# Nanobody replacements at the interface with NADH-quinone oxidoreductase subunit F

The target was NADH-quinone oxidoreductase subunit F from Spirochaetales.

Target sequence: MKIEVCVGSSCHVKGGQDVLNLLKKSINKNGLEDKVTLAGTTCLGQCKSDGVNMRIDGNVVTGVTEAGFNEFFKSNVLVPLGK

Starting nanobody, numbered sequentially: QVQLVESGGGLVQAGDSLRLSCAASGTPFDFNVMGWFRQALGKEREFVAVIELIFGNTYYTDSVKGRFTISRDNAKNTVYLQMNSLKPEDTAVYYCARSKEINRSYYTQPEKYQYWGQGTQVTVSS

Computed backbone of the complex, before any changes:
């Protein structure tokens, strides 16, 4: 599974570092460090939304926040990986 | 294009210290890892150390743990390798490398790094 996170100077995400830290921590906690690849991407066309925008195996997921993180991770990472 | 420029290599005595620098043409938010590989004469390029630029986590090959410290200065887009208590076995060409991907299984694999410096020679005499 490849998760591309929207990064770059034009896509500064409010609270985004906390979401990224949750993502890294949850990957590690679930033993997915060699099954999930994180990468940066630019220009998903969604830089104005609250939260972090991502592309997961080509599918755009927008507006990931700390509050929504657990549901996001379950639905988009755990379930697809059969975990 | 990302460019990597190493500096700080040289000839030193066993027990000495050196600091290598790797200046990158930068991006302020980068999901990349930057690290150091080394290649001794007649050997394959081997992993030394890596830092995750966003998360700050560091990983080292066992033979350098406790002697080498990798660090970053995001404002200067520069990664450093502080090499203390140098041994003749540390003699090699040291290469700076950068990967676009964070996956723990990739860090020791040279083929997972898309950008490489030209290398700097470190020679440790007894």
């Amino acid at each position: 599974m490849k998760i591309e996170v929207c990064v770059g100077s034009s896509c500064h995400v409010k609270g985004g570092q906390d979401v990224l830290n949750l993502l890294k921590k949850s990957i590690n906690k679930n033993g997915l460090e060699d099954k999930v690849t994180l990468a940066g991407t630019t220009c998903l066309g969604q830089c104005k939304s609250d939260g972090v925008n991502m592309r997961i195996d080509g599918n755009v997921v927008t507006g990931v926040t700390e509050a929504g993180f657990n549901e996001f991770f379950k639905s988009n990472v755990l379930v697809p990986l059969g975990k | 294009q990302v460019q990597l420029v190493e500096s700080g290599g040289g000839l030193v005595q066993a027990g000495d210290s050196l600091r290598l620098s790797c200046a990158a043409s930068g991006t302020p938010f980068d999901f990349n890892v930057m690290g150091w590989f080394r290649q001794a004469l007649g050997k394959e390029r081997e992993f030394v150390a890596v830092i995750e630029l966003i998360f700050g986590n560091t990983y080292y090959t066992d033979s350098v743990k406790g002697r080498f410290t990798i660090s970053r200065d995001n404002a200067k887009n520069t990664v450093y390798l502080q090499m203390n208590s140098l041994k003749p076995e540390d003699t090699a060409v040291y290469y700076c490398a950068r990967s676009k991907e964070i996956n723990r299984s990739y860090y020791t694999q040279p083929e997972k790094y898309q950008y490489w410096g030209q290398g700097t020679q470190v020679t440790v005499s007894s």

All structures and outcomes were computational predictions, untested by experiment.

## Binder loops facing target Lys24 and Leu38

In round 1, I54V with I102V made the nanobody a poorer predicted binder than the starting design. Binder Ile54 had grazed target Gln17 and Leu20, whereas Val54 made no steady contact. Binder Val102 kept the backbone hydrogen bond to target Leu38 but lost the packing against it. Either shortened side chain could have been responsible.

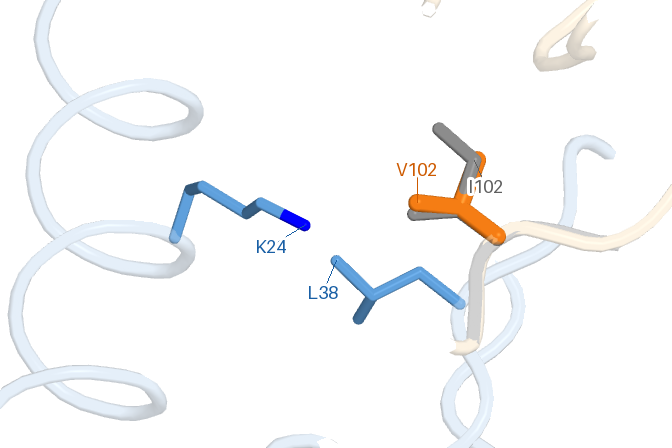
I102V near target Lys24 and Leu38, with the old side chain gray, the new one orange and target residues blue. The close-ups each come from a single predicted structure, whose polar contacts are dashed; the text follows the consensus of the predictions, so the two can differ.

In round 2, E52K was a heavy loss for predicted binding. Binder Glu52 had formed a salt bridge with Lys24 on a target helix, and the variant could not be placed confidently. Reversing the charge probably turned attraction into repulsion.

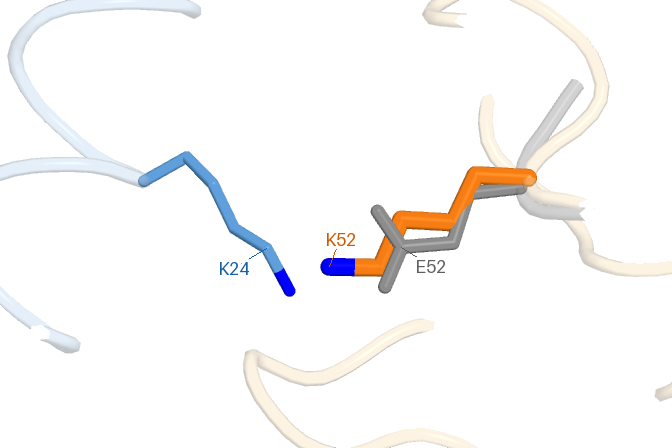
E52K near target Lys24, overlaid on the earlier pose.

In round 3, F31L with K100R was expected to lower affinity greatly. Binder Phe31 had covered a largely nonpolar target patch of Val5, Leu20, Leu38, Ala39 and Gly40, which binder Lys100 only skimmed. No reliable binding mode emerged, and the two effects could not be separated.

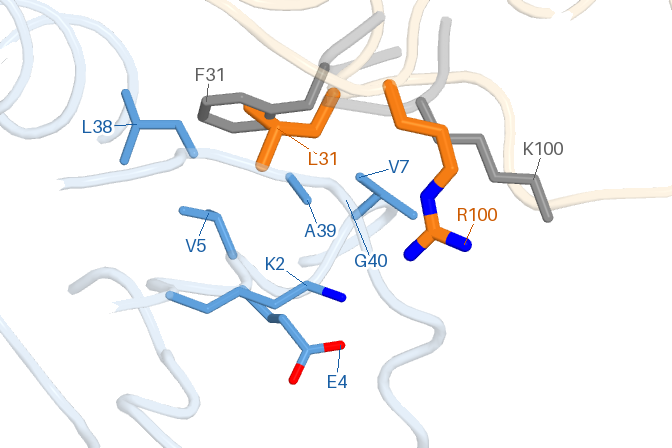
F31L and K100R near target Val5, Leu38, Ala39 and Gly40.

## CDR3 around target Thr37

In round 4, N103R with S105N gave a far poorer predicted binder than the best design so far. Binder Asn103 had rested against target Asp34 and Thr37, hydrogen bonding to the latter, while binder Ser105 met Asp34. The variant's placement was uncertain, possibly because arginine was too long to reproduce that bond.

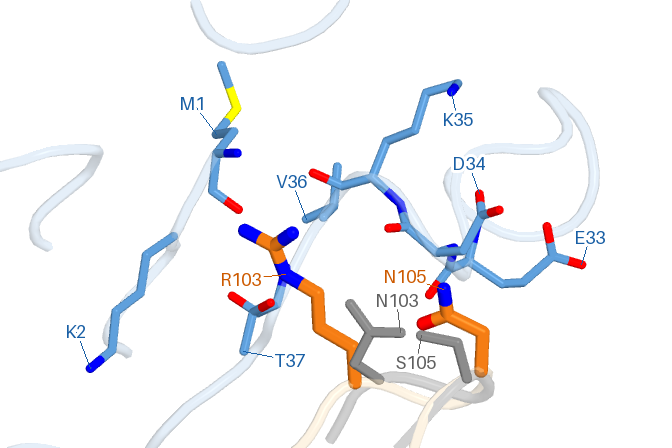
N103R and S105N near target Asp34 and Thr37, overlaid on the earlier pose.

In round 5, N103Q was a major setback for predicted binding, leaving no dependable pose. Glutamine retained the amide but added a methylene, suggesting that the hydrogen bond to target Thr37 depended on precise reach.

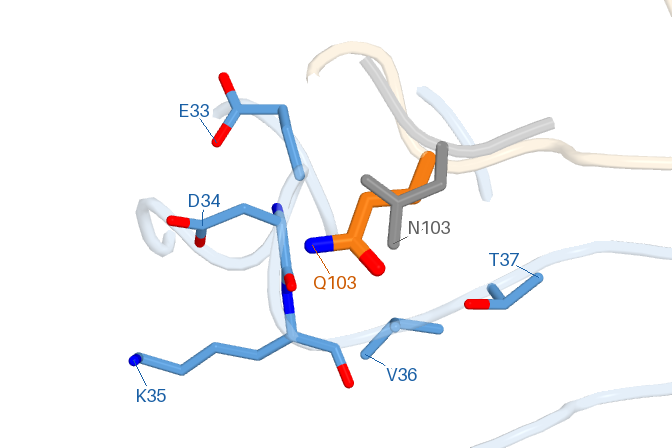
N103Q near target Asp34 and Thr37, overlaid on the earlier pose.

In round 6, N103G was expected to reduce affinity sharply. Glycine removed the side chain that had met target Asp34 and Thr37, and the complex became uncertain. Crowding alone therefore seemed unlikely to explain this position's sensitivity.

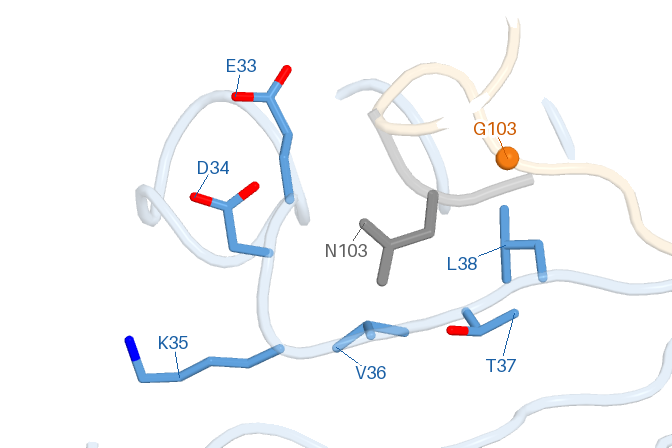
N103G near target Asp34 and Thr37.

In round 7, E101K with Y106W made the nanobody a much poorer predicted binder, without a trustworthy pose. Binder Glu101 had formed a salt bridge with target Lys2 and lain against Thr37, to which binder Tyr106 hydrogen bonded. Charge repulsion was a plausible cause, although tryptophan also added bulk and removed a hydroxyl.

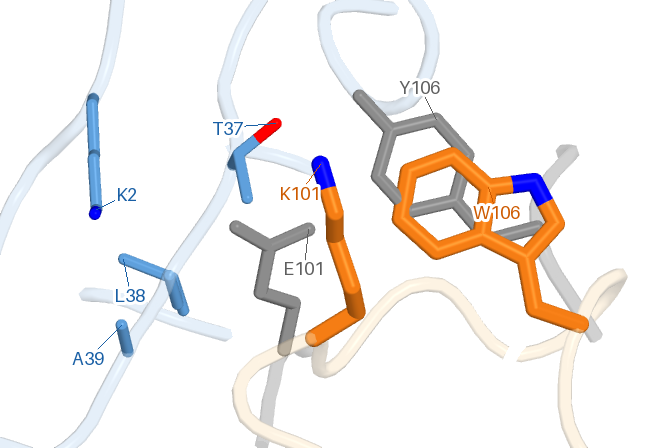
E101K and Y106W near target Lys2 and Thr37.

## CDR1 and the nonpolar patch

In round 8, F31S was a severe loss for predicted binding. No confident arrangement was found, presumably because small, polar serine could not cover target Val5, Leu20 and Leu38 as phenylalanine had.

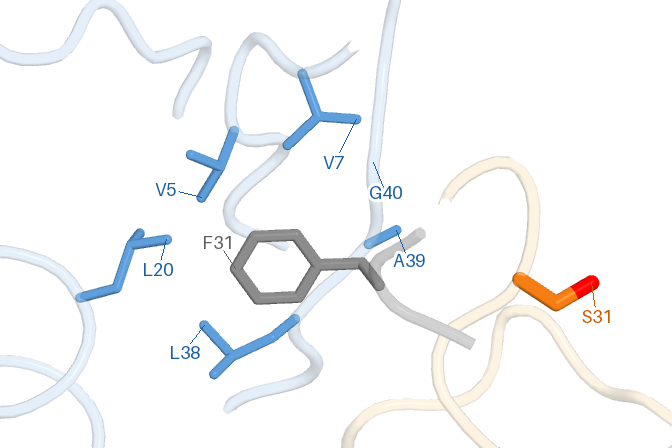
F31S near target Val5, Leu20 and Leu38, overlaid on the earlier pose.

In round 9, F29D with I102L was expected to weaken affinity greatly, and the pose became unreliable. Binder Phe29 had leaned on target Val7 and His12, and binder Ile102 on target Leu38. A charge beside nonpolar Val7, or altered branching next to the backbone hydrogen bond with Leu38, could have contributed.

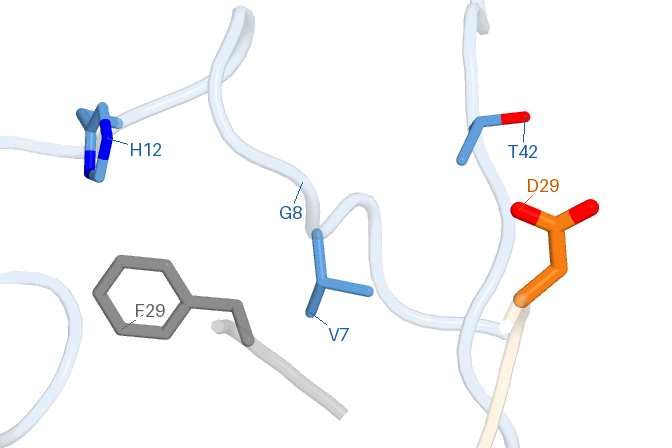
F29D near target Val7 and His12, overlaid on the earlier pose.

In round 10, F31I made the nanobody a better predicted binder and was carried forward. Binder Ile31 retained contact with target Val5, Leu38, Ala39 and Gly40, and met Val7 instead of Leu20. Its branched shape may have suited the patch better than a ring. However, binder Tyr106 lost its hydrogen bond to target Thr37, and the contacts did not fully explain the gain.

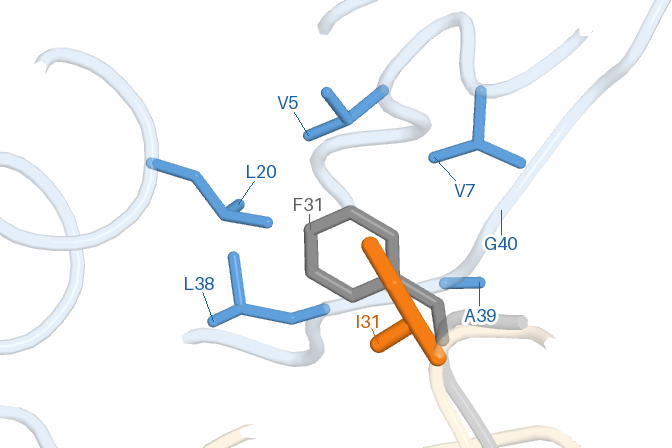
F31I near target Val5, Val7, Leu20 and Leu38.

## The target's acidic loop and helix

In round 11, S105Y was a loss for predicted binding relative to the F31I design. Binder Ser105 had only brushed target Asp34 in that design, whereas tyrosine lay against both Glu33 and Asp34. Meanwhile, binder Asn103 lost its packing with Asp34, and binder Arg104 its backbone hydrogen bond to Glu33. The ring apparently gained contacts at the expense of more useful ones.

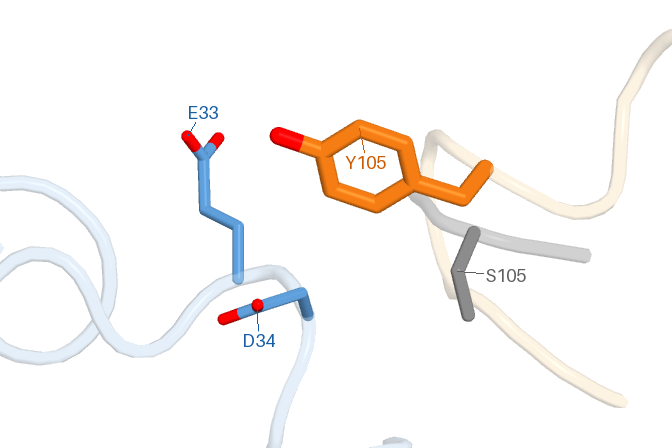
S105Y near target Glu33 and Asp34.

In round 12, D30S with F55D was expected to raise affinity, and both joined F31I in the best design so far. Binder Phe55 had contacted target Leu20, Lys24 and Leu38. Aspartate kept only Lys24 but added a salt bridge to it, and binder Ile54 settled against the same lysine. Binder position 30 exchanged faint contacts with target Val7 and Gly40 for one with Leu20. The salt bridge offered a plausible explanation, but neither replacement was tested alone.

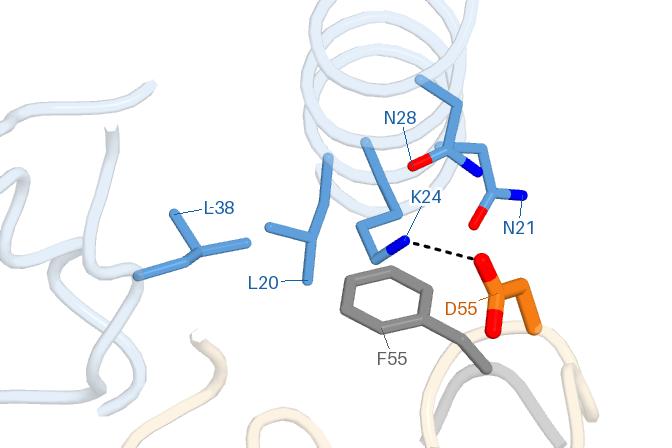
F55D near target Leu20, Lys24 and Leu38.

In round 13, E52D with S105R gave a far poorer predicted binder than the best design so far, with no convincing placement. Aspartate kept the charge of binder Glu52 but might have fallen short of target Lys24. Alternatively, arginine might have crowded target Asp34, which serine had touched lightly.

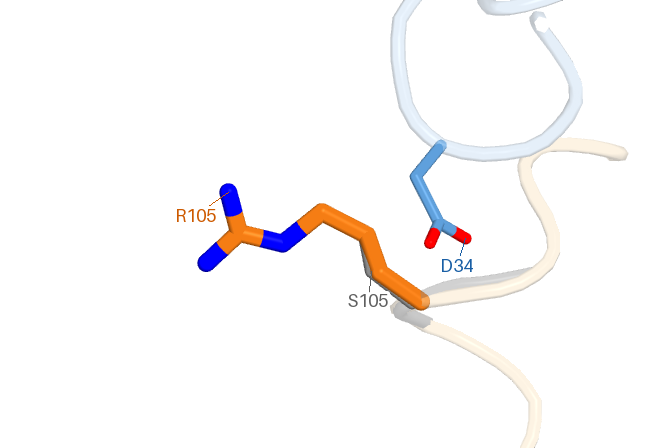
S105R near target Asp34, overlaid on the earlier pose.

In round 14, D55S was a large setback for predicted binding. Serine could not maintain the salt bridge to target Lys24, and the pose became uncertain. This suggested that, with the phenylalanine gone, binder position 55 relied on its charge.

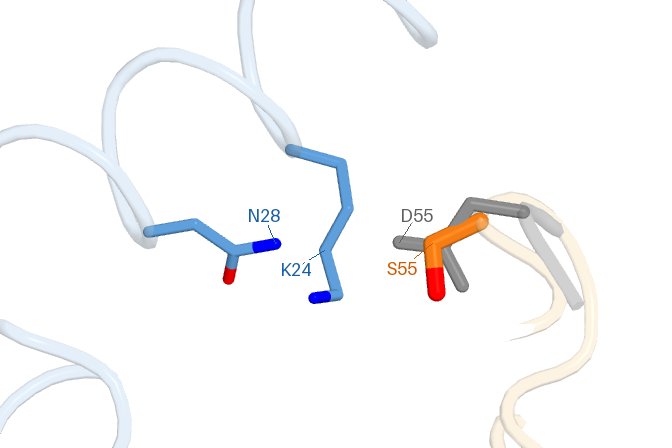
D55S near target Lys24 and Asn28, overlaid on the earlier pose.

In round 15, N57S was expected to lower affinity. Binder Asn57 had just reached target Lys24 and Asn28, whereas the shorter serine held no persistent contact. Even this marginal polar contact may have helped.

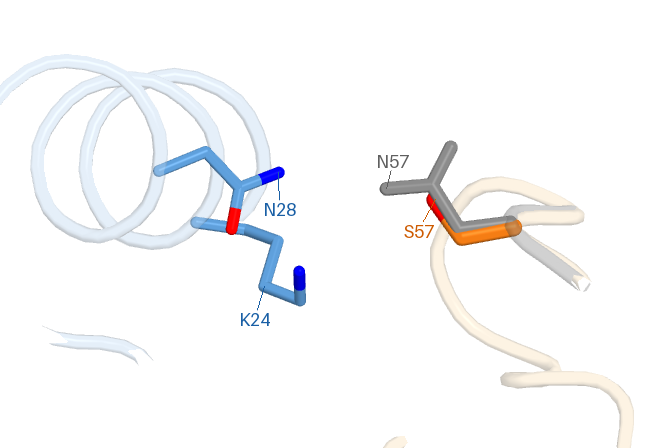
N57S near target Lys24 and Asn28.

In round 16, S105G made the nanobody a much poorer predicted binder that could not be positioned reliably. The serine's slight contact with target Asp34 did not explain so large an effect, although glycine may have loosened CDR3.

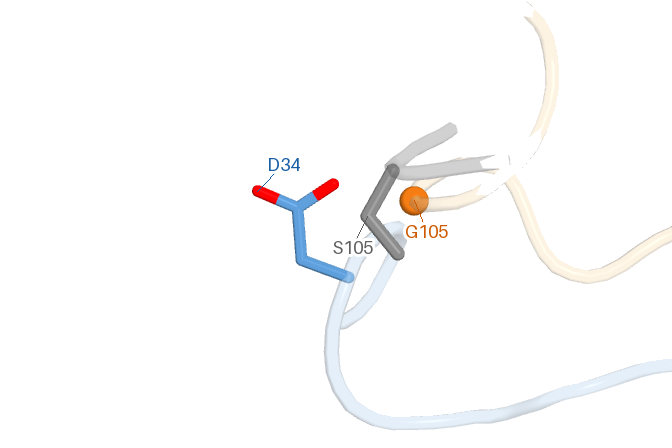
S105G near target Asp34, overlaid on the earlier pose.

In round 17, N103D with R104K was a heavy loss for predicted binding, and no confident complex resulted. Binder Asn103 had engaged target Asp34 and Thr37, while binder Arg104 had met target Glu33 through packing and a backbone hydrogen bond. The acidic loop may have repelled the new aspartate, although an effect of the lysine could not be excluded.

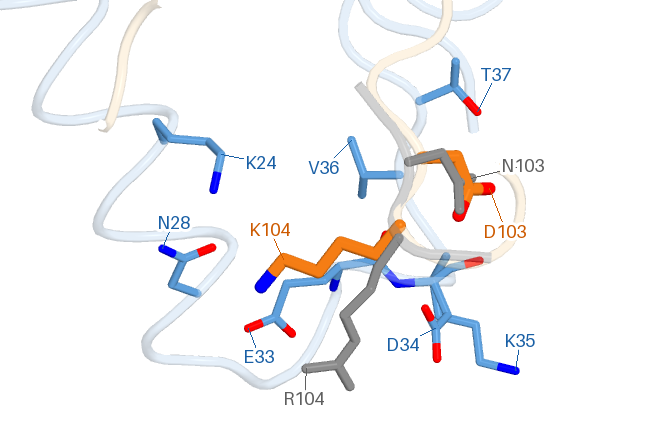
N103D and R104K near target Glu33, Asp34 and Thr37, overlaid on the earlier pose.

## The whole interface

The best design overall came from round 12 and carried D30S, F31I and F55D. It had a confidently modelled interface and was predicted to bind far better than the start.

Final sequence: QVQLVESGGGLVQAGDSLRLSCAASGTPFSINVMGWFRQALGKEREFVAVIELIDGNTYYTDSVKGRFTISRDNAKNTVYLQMNSLKPEDTAVYYCARSKEINRSYYTQPEKYQYWGQGTQVTVSS

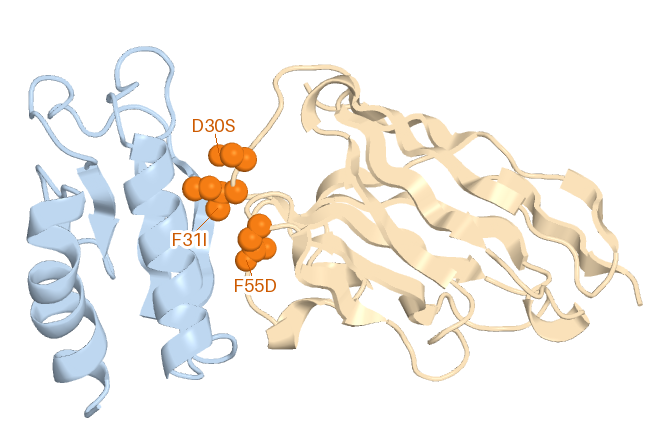
The final complex, with the target pale blue, the binder pale orange and side chains differing from the start as orange spheres.

The predictions favored a binder that engaged three parts of the target. At the nonpolar patch around Val5, Leu20 and Leu38, they preferred a hydrophobic side chain at binder position 31, with isoleucine ahead of phenylalanine and serine far behind. In the final complex, Ile31 also reached Leu20.

At target Lys24, they favored salt bridges from binder Glu52 and Asp55. Binder Ile54 and Ile102 supplied nonpolar packing against that lysine, and asparagine was preferred to serine at binder position 57.

Along the target's strands and acidic loop, they favored the original CDR3. Binder Glu101 paired with target Lys2, binder Asn103 hydrogen bonded to target Thr37, and binder Ile102 and Arg104 made backbone hydrogen bonds to target Leu38 and Glu33, respectively. Serine remained the best residue tried at binder position 105.

The predictions argued against positive charge opposite target lysines, against lengthening or removing the side chain of binder Asn103, and against glycine or a bulky ring at binder position 105.